User: The target is a pyridoxamine 5'-phosphate oxidase N-terminal domain-containing protein from Eubacteriales.

Target sequence: MENVNVVAKYLQDSKVWYLATNGEAGPDVRPMGIAIPYNGKLYFILAKPMNLHKQLQIDGKVAISAYYDEKILRLYGAAVLDDTDETKDAFISMSEQIEQMFPKEVIAPYYLKDTKASIGSMGGESESYEF

Starting nanobody, numbered sequentially along the chain: QVQLVETGGGLVQPGGSLRLSCTASGFTVSDNKMNWVRQAPGKGLEWLSGIFPGDGYTYYADSVKGRFTISRDNAKNTLYLQMNSLQPDDTAVYFCAKDIDPEGPLVLGPEYYIWGQGTQVTVSS

Predicted structure:
């Protein structure tokens, strides 16, 4: 499943979620807007010219934080580039906006592995997800 | 405070050219991901081109690739769109837009950009 789909749904519903990486000058973080469940993996998309792509090529360890619906998502994992034409073509075909903003020559799909995530109310219950 | 002002729109015949300018204040254009976006009458927003901060890598939607060129002049803090071989379906309001984050991973929704007021381009014989 379903762990990928639950986390992907939460990130999609949050609209904006934050991805932390290891940058050259220390920890780095930025907002992200796309999360795609595909072939049993959780993907996000960036463009190859982004500094984020260069960071992930050096060190794929990441953390994610999001706040939505009075719940907090925390996620730790490793980001892995999927530079295959099959995945690129699939994502470009999913929406006209992705096709326009991430042309095939620049699109860089990444999926998460070794992922541990939690989603829970502040001060209350949480559910854990691994994938 | 952040401001973007587009100029250079107008009426042009099919096959013609225009250069749009976007003057920025309150931030440095070369430190930010910058974009051109258009909205044709009765249609949604269509992203056209972007330029990345730093070394200025440029990229384009297929619909304008080869005809449009994005560029910037860092001394003037100004973004440009050179539009060649214009056709009637290029008629739209053209906006320059700054991603809220300088690196630009936010891709969906107009609320994640700072927008200019737009400039009208009309391609008609």

Expert: All structures and outcomes here come from predictions of the interface, with no experimental measurement behind them.

User: Assess whether the nanobody mutant Tyr59Lys+Leu106Gly is likely to gain or lose affinity.

Expert: It is predicted to lose a great deal. In the starting design, CDR2's Tyr59 rests against target Pro103 and Val106, and CDR3's Leu106 against target Pro31 and Met32. The mutant cannot be placed reliably on the target. Lost hydrophobic packing is a plausible cause, but neither mutation can be blamed alone.

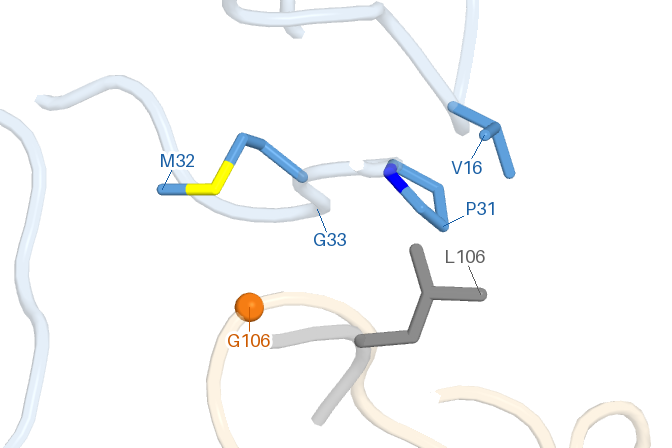
Leu106Gly is shown with the old side chain in gray, the new residue in orange, and target Val16, Pro31, Met32 and Gly33 in blue. Throughout, dashed lines are the polar contacts of just the one model drawn; only those that persist from model to model count as bonds in the text.

User: Quick check on Glu103Asp: gain, loss, or wash?

Expert: A predicted gain. In CDR3, Glu103 touches only target Asn51. Aspartate also reaches target Met50 and hydrogen-bonds to the backbone of Asn51 and Leu52. The charge is unchanged, so the shorter side chain probably positions its carboxylate better. This mutant becomes the incumbent, the design on which further mutations are made.

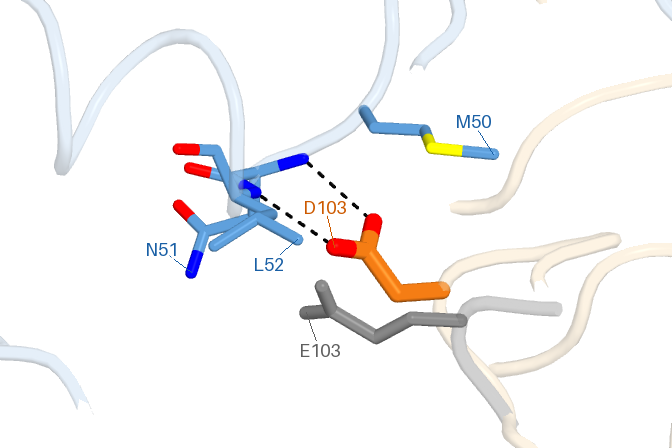
Glu103Asp is shown beside target Met50, Asn51 and Leu52.

User: What happens to affinity when Phe52Arg is introduced?

Expert: Predicted affinity falls sharply. Phe52 in CDR2 lies against target Ala47, Pro49 and Met50, and with arginine no dependable binding arrangement emerges. A flexible, charged side chain seems poorly suited to this nonpolar patch.

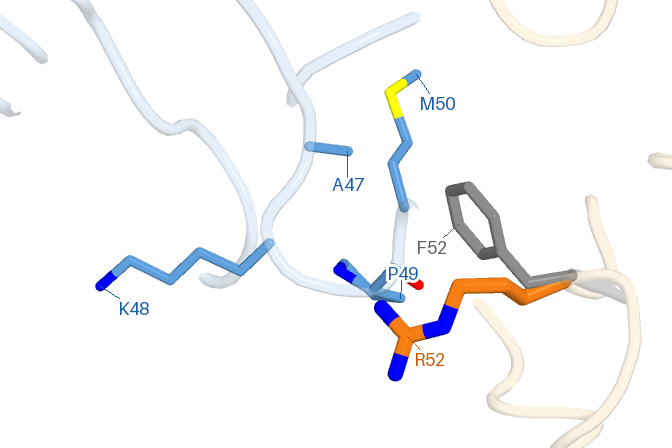
Phe52Arg is overlaid on the incumbent's pose, with target Ala47, Lys48, Pro49 and Met50.

User: What would you expect Asp103Ile+Pro105Val to do to binding, if anything?

Expert: I would expect it to weaken binding greatly. Ile103 loses aspartate's hydrogen bonds and only grazes target Pro31 and Phe102. Nearby in CDR3, Pro105 sits against target Met50 and Met101, whereas valine just brushes Ile34 and Met101.

The binder shifts. Its Tyr57 gains contact with target Glu105, but its Leu106 leaves target Arg30 and Met50, and its Val107 leaves target Pro31. The two mutations' effects cannot be separated here.

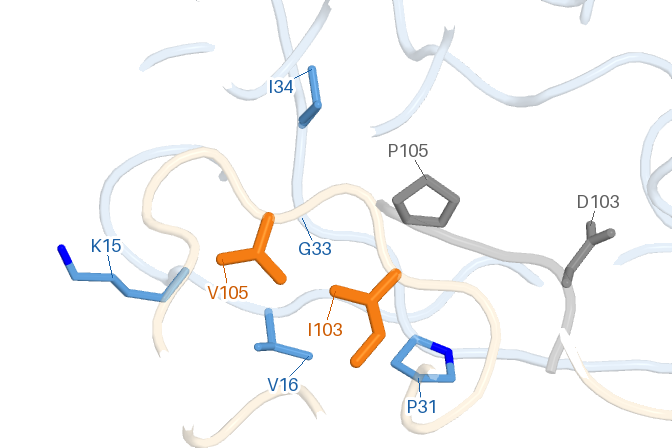
Asp103Ile+Pro105Val is shown with the old binder overlaid on the new pose, near target Lys15, Val16, Pro31, Gly33 and Ile34.

User: True or false: Asp103Tyr strengthens binding.

Expert: False; predicted binding gets much weaker. Tyrosine still touches target Met50 and Asn51, but the backbone hydrogen bonds disappear and the binder moves. Its framework Lys65 loses a salt bridge to target Glu105, its Tyr57 leaves target Pro49, and its Leu108 leaves target Ile34. Packing at position 103 apparently cannot replace the hydrogen bonds.

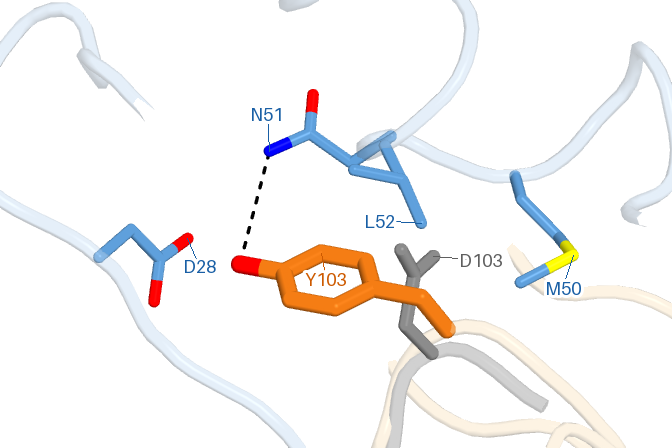
Asp103Tyr appears with target Asp28, Met50, Asn51 and Leu52.

User: What's the likely effect of Tyr59Val?

Expert: No real change is predicted. Valine keeps this CDR2 position's contact with target Val106 and gives up target Pro103, suggesting that a smaller nonpolar group suffices. The incumbent keeps Tyr59.

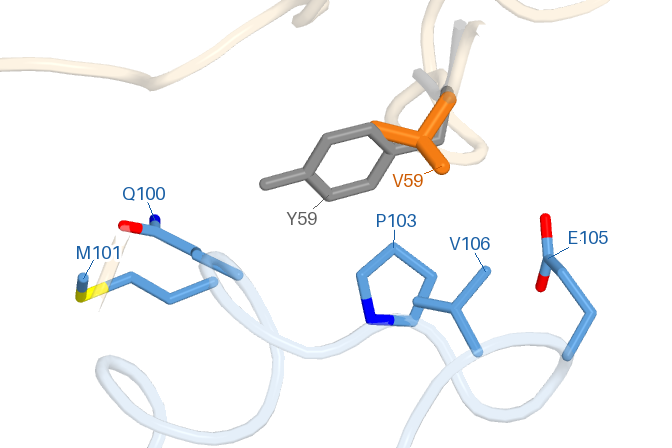
Tyr59Val is shown among target Gln100, Met101, Pro103, Glu105 and Val106.

User: Assess whether Tyr112Leu is likely to gain or lose affinity.

Expert: It is predicted to lose affinity. Tyr112 in CDR3 leans on target Val16, while leucine makes no lasting contact with the target. It is probably too short to cover that hydrophobic spot.

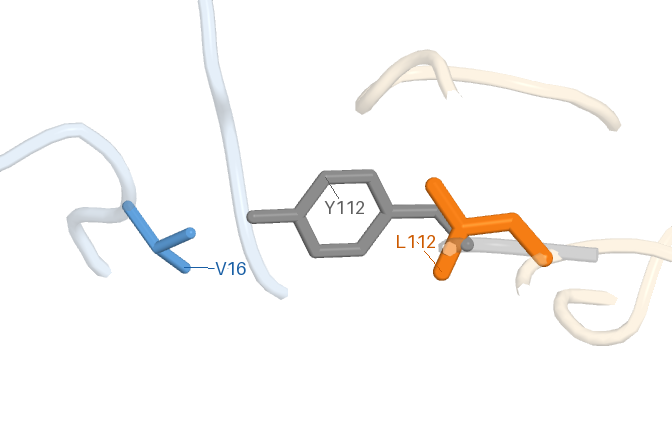
Tyr112Leu is shown with target Val16.

User: Quick check on Tyr57Arg: gain, loss, or wash?

Expert: A large predicted loss. The ring of Tyr57, in CDR2, lies against target Pro49 and Val106, and the arginine mutant has no trustworthy placement. As at binder position 52, trading an aromatic ring for a charge probably spoils nonpolar packing.

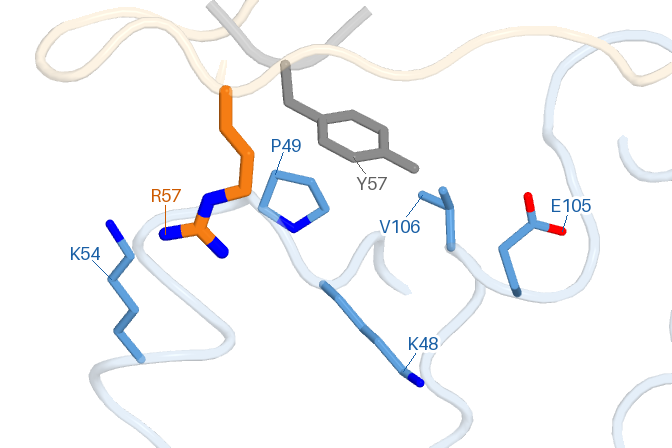
Tyr57Arg appears with target Lys48, Pro49, Lys54, Glu105 and Val106.

User: What happens to affinity with Phe52Asn?

Expert: Predicted affinity falls steeply. Without phenylalanine against target Ala47, Pro49 and Met50, the complex again cannot be modelled with confidence. Small, neutral asparagine and long, charged arginine both fare badly, which points to the missing hydrophobic ring as the shared problem.

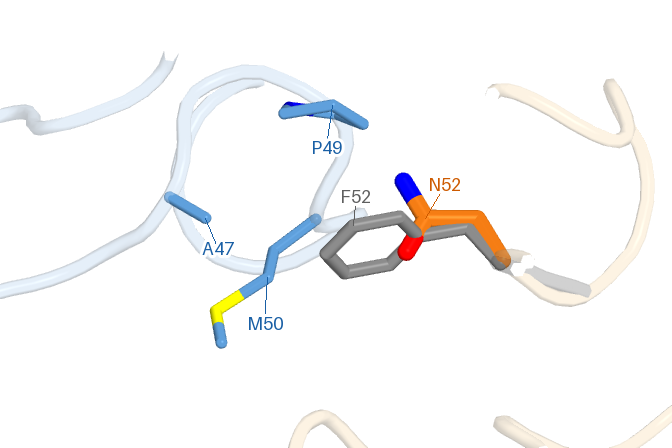
Phe52Asn is overlaid on the incumbent's pose, with target Ala47, Pro49 and Met50.

User: What would you expect Val107Ile+Leu108Pro to do to binding, if anything?

Expert: I would expect it to strengthen binding. In CDR3, Ile107 keeps valine's contacts with target Pro31, Met32 and Gly33 and extends to Val16, which binder Tyr112 no longer touches. Pro108 keeps leucine's contacts with target Ile34, Gln97 and Met101 and adds Gly33.

Isoleucine may fill the surface better and proline may stiffen the loop, though neither can be credited alone. Both join Asp103 in the new incumbent.

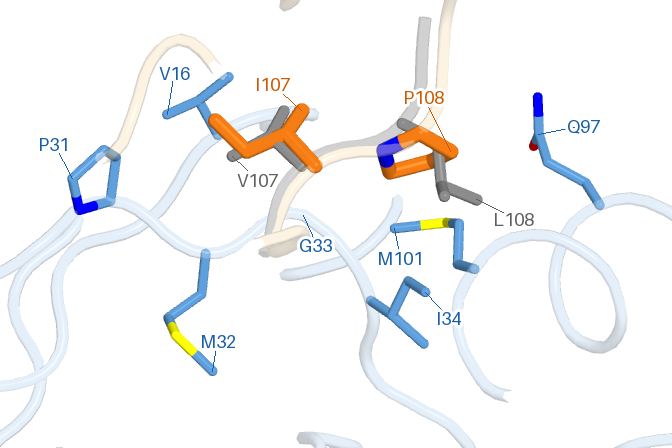
Val107Ile+Leu108Pro is shown with target Val16, Pro31, Met32, Gly33, Ile34, Gln97 and Met101.

User: True or false: Ile107Leu strengthens binding.

Expert: False; predicted binding is essentially unchanged. Leucine still meets target Val16, Pro31 and Met32, although it loses Gly33, and binder Pro108 loses target Met101. The site seems to tolerate either branching pattern at this size. Ile107 stays.

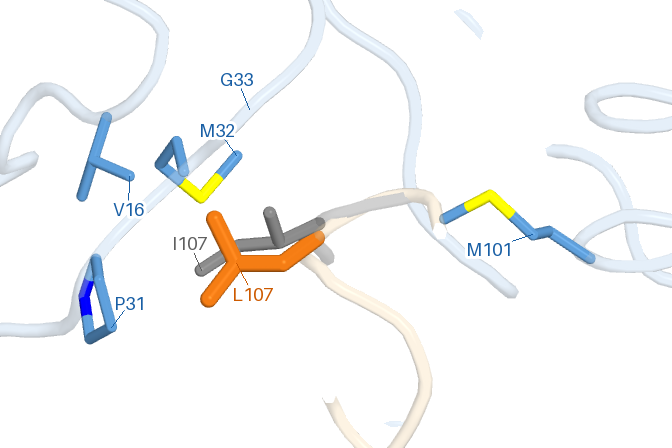
Ile107Leu appears with target Val16, Pro31, Met32, Gly33 and Met101.

User: What's the likely effect of Gly109Leu?

Expert: A loss in predicted binding. Gly109 in CDR3 only skims target Gln97, and leucine only skims target Lys15 and Val16. Binder Pro108 loses target Met101. Meanwhile, framework Trp47 gains a backbone hydrogen bond to target Gln100 and contact with Met101, and framework Ala61 meets Gln100. These mixed changes do not clearly explain the loss.

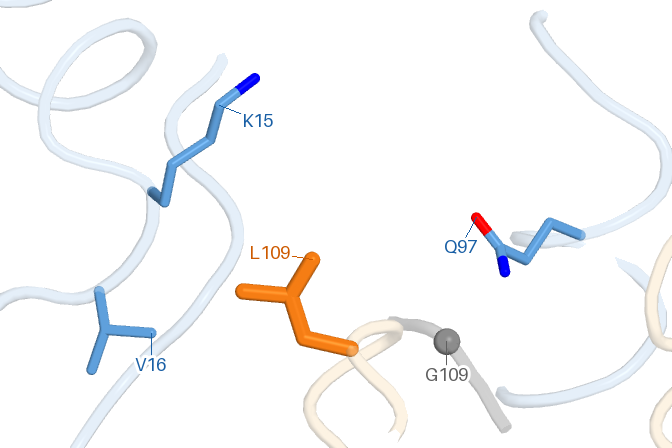
Gly109Leu is shown near target Lys15, Val16 and Gln97.

User: Assess whether Phe52Trp is likely to gain or lose affinity.

Expert: Likely neither; predicted affinity holds. Tryptophan keeps target Ala47 and Pro49 but loses Met50, while binder Leu106 picks up target Leu52. Set beside arginine and asparagine, this supports a preference for a large hydrophobic ring. The incumbent keeps Phe52.

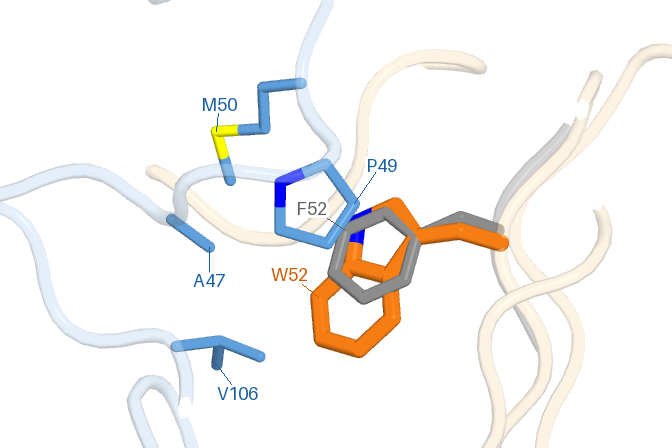
Phe52Trp appears with target Ala47, Pro49, Met50 and Val106.

User: Quick check on Asp103Glu: gain, loss, or wash?

Expert: A predicted loss. Glutamate still touches target Asn51 and hydrogen-bonds to its backbone, but loses the bond to Leu52 and the contact with Met50. Binder Leu106 gains target Leu46, evidently without compensating. The shorter acid is thus favored with or without the mutations at binder positions 107 and 108.

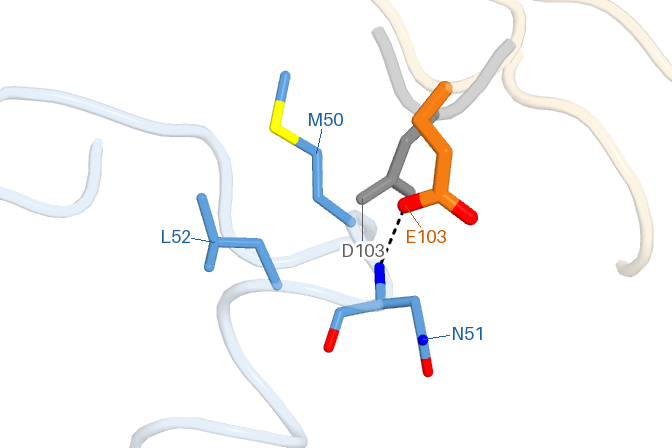
Asp103Glu is shown beside target Met50, Asn51 and Leu52.

User: What happens to affinity when Ile107Trp is introduced?

Expert: Predicted affinity drops a long way. Tryptophan keeps target Pro31 and Gly33 and adds a backbone hydrogen bond to Gln97, but loses Val16 and Met32. Binder Leu106 loses target Arg30 and its backbone-to-backbone hydrogen bond with Gly33. Binder Asp103 leaves target Met50 and comes near the similarly charged target Asp28.

New contacts from binder Trp47 to target Met101 and binder Asp101 to target Pro31 do not offset this. The ring is probably too bulky for the loop to sit as before.

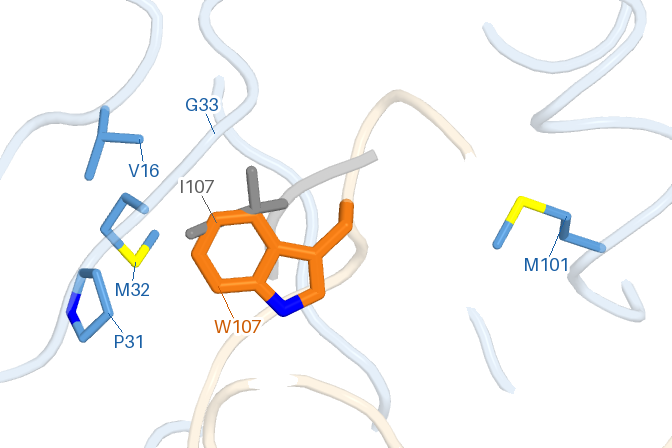
Ile107Trp appears with target Val16, Pro31, Met32, Gly33 and Met101.

User: What would you expect Asp103Phe to do to binding, if anything?

Expert: I would expect it to weaken binding severely. Aspartate touches target Met50 and Asn51 and bonds to the backbone of Asn51 and Leu52, while phenylalanine holds no stable contact. As with isoleucine and tyrosine, the likely problem is the loss of a compact hydrogen-bond acceptor.

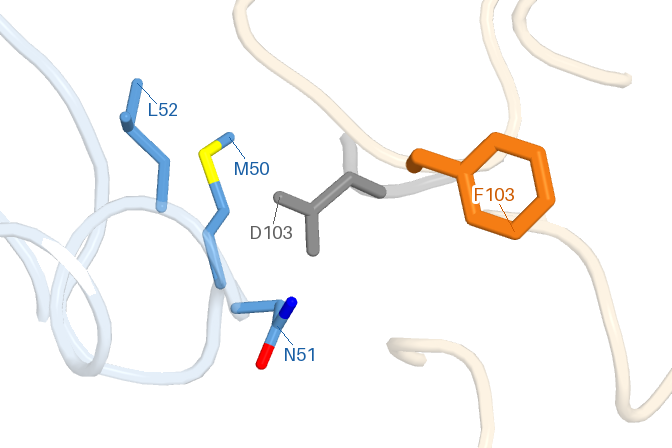
Asp103Phe is shown with target Met50, Asn51 and Leu52.

User: True or false: Pro105Thr strengthens binding.

Expert: True, predicted binding improves. Pro105 in CDR3 rests against target Met101, which threonine only brushes, so its own contacts do not explain the gain. Neighboring binder Leu106, however, trades target Arg30 for Leu46 and Phe102. Removing proline's backbone constraint may let that leucine settle into more hydrophobic surroundings. This mutant becomes the incumbent.

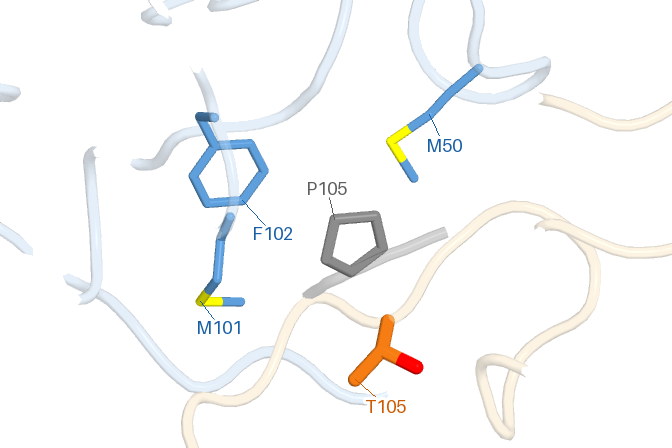
Pro105Thr is shown near target Met50, Met101 and Phe102.

User: Which design is best overall?

Expert: The one carrying Glu103Asp+Pro105Thr+Val107Ile+Leu108Pro, all in CDR3. It is predicted to bind far better than the starting design, and its interface is modelled with confidence.

Its sequence: QVQLVETGGGLVQPGGSLRLSCTASGFTVSDNKMNWVRQAPGKGLEWLSGIFPGDGYTYYADSVKGRFTISRDNAKNTLYLQMNSLQPDDTAVYFCAKDIDPDGTLIPGPEYYIWGQGTQVTVSS

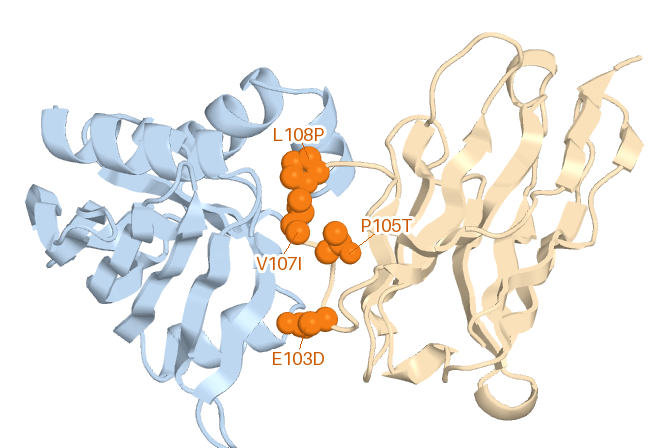
The whole final complex is shown with the target in pale blue, the binder in pale orange, and the side chains that differ from the start as orange spheres.

User: What does this target want from a binder?

Expert: The predictions favor a CDR3 that combines a short polar anchor with medium-sized hydrophobic residues. Binder Asp103 hydrogen-bonds to the backbone of target Asn51 and Leu52. Binder Leu106 nestles among target Met32, Leu46, Met50 and Phe102 and pairs its backbone with Gly33. Isoleucine or leucine at 107, alongside Pro108, covers target Val16 and the stretch from Pro31 to Ile34. At binder position 105, threonine is favored over proline, probably indirectly.

In CDR2, the predictions favor aromatic rings around target Pro49: phenylalanine or tryptophan at 52, and tyrosine at 57, which also hydrogen-bonds to target Glu105 in the best design. Position 59 accepts tyrosine or valine. Framework Trp47 meets target Gln100 and framework Lys65 forms a salt bridge with target Glu105, though no mutant tests either.

The predictions argue against arginine or asparagine at binder position 52, arginine at 57, a longer acid or an aromatic ring at 103, tryptophan at 107, and leucine in place of Gly109. They also disfavor leucine at 112, at least while Tyr112 is the residue covering target Val16.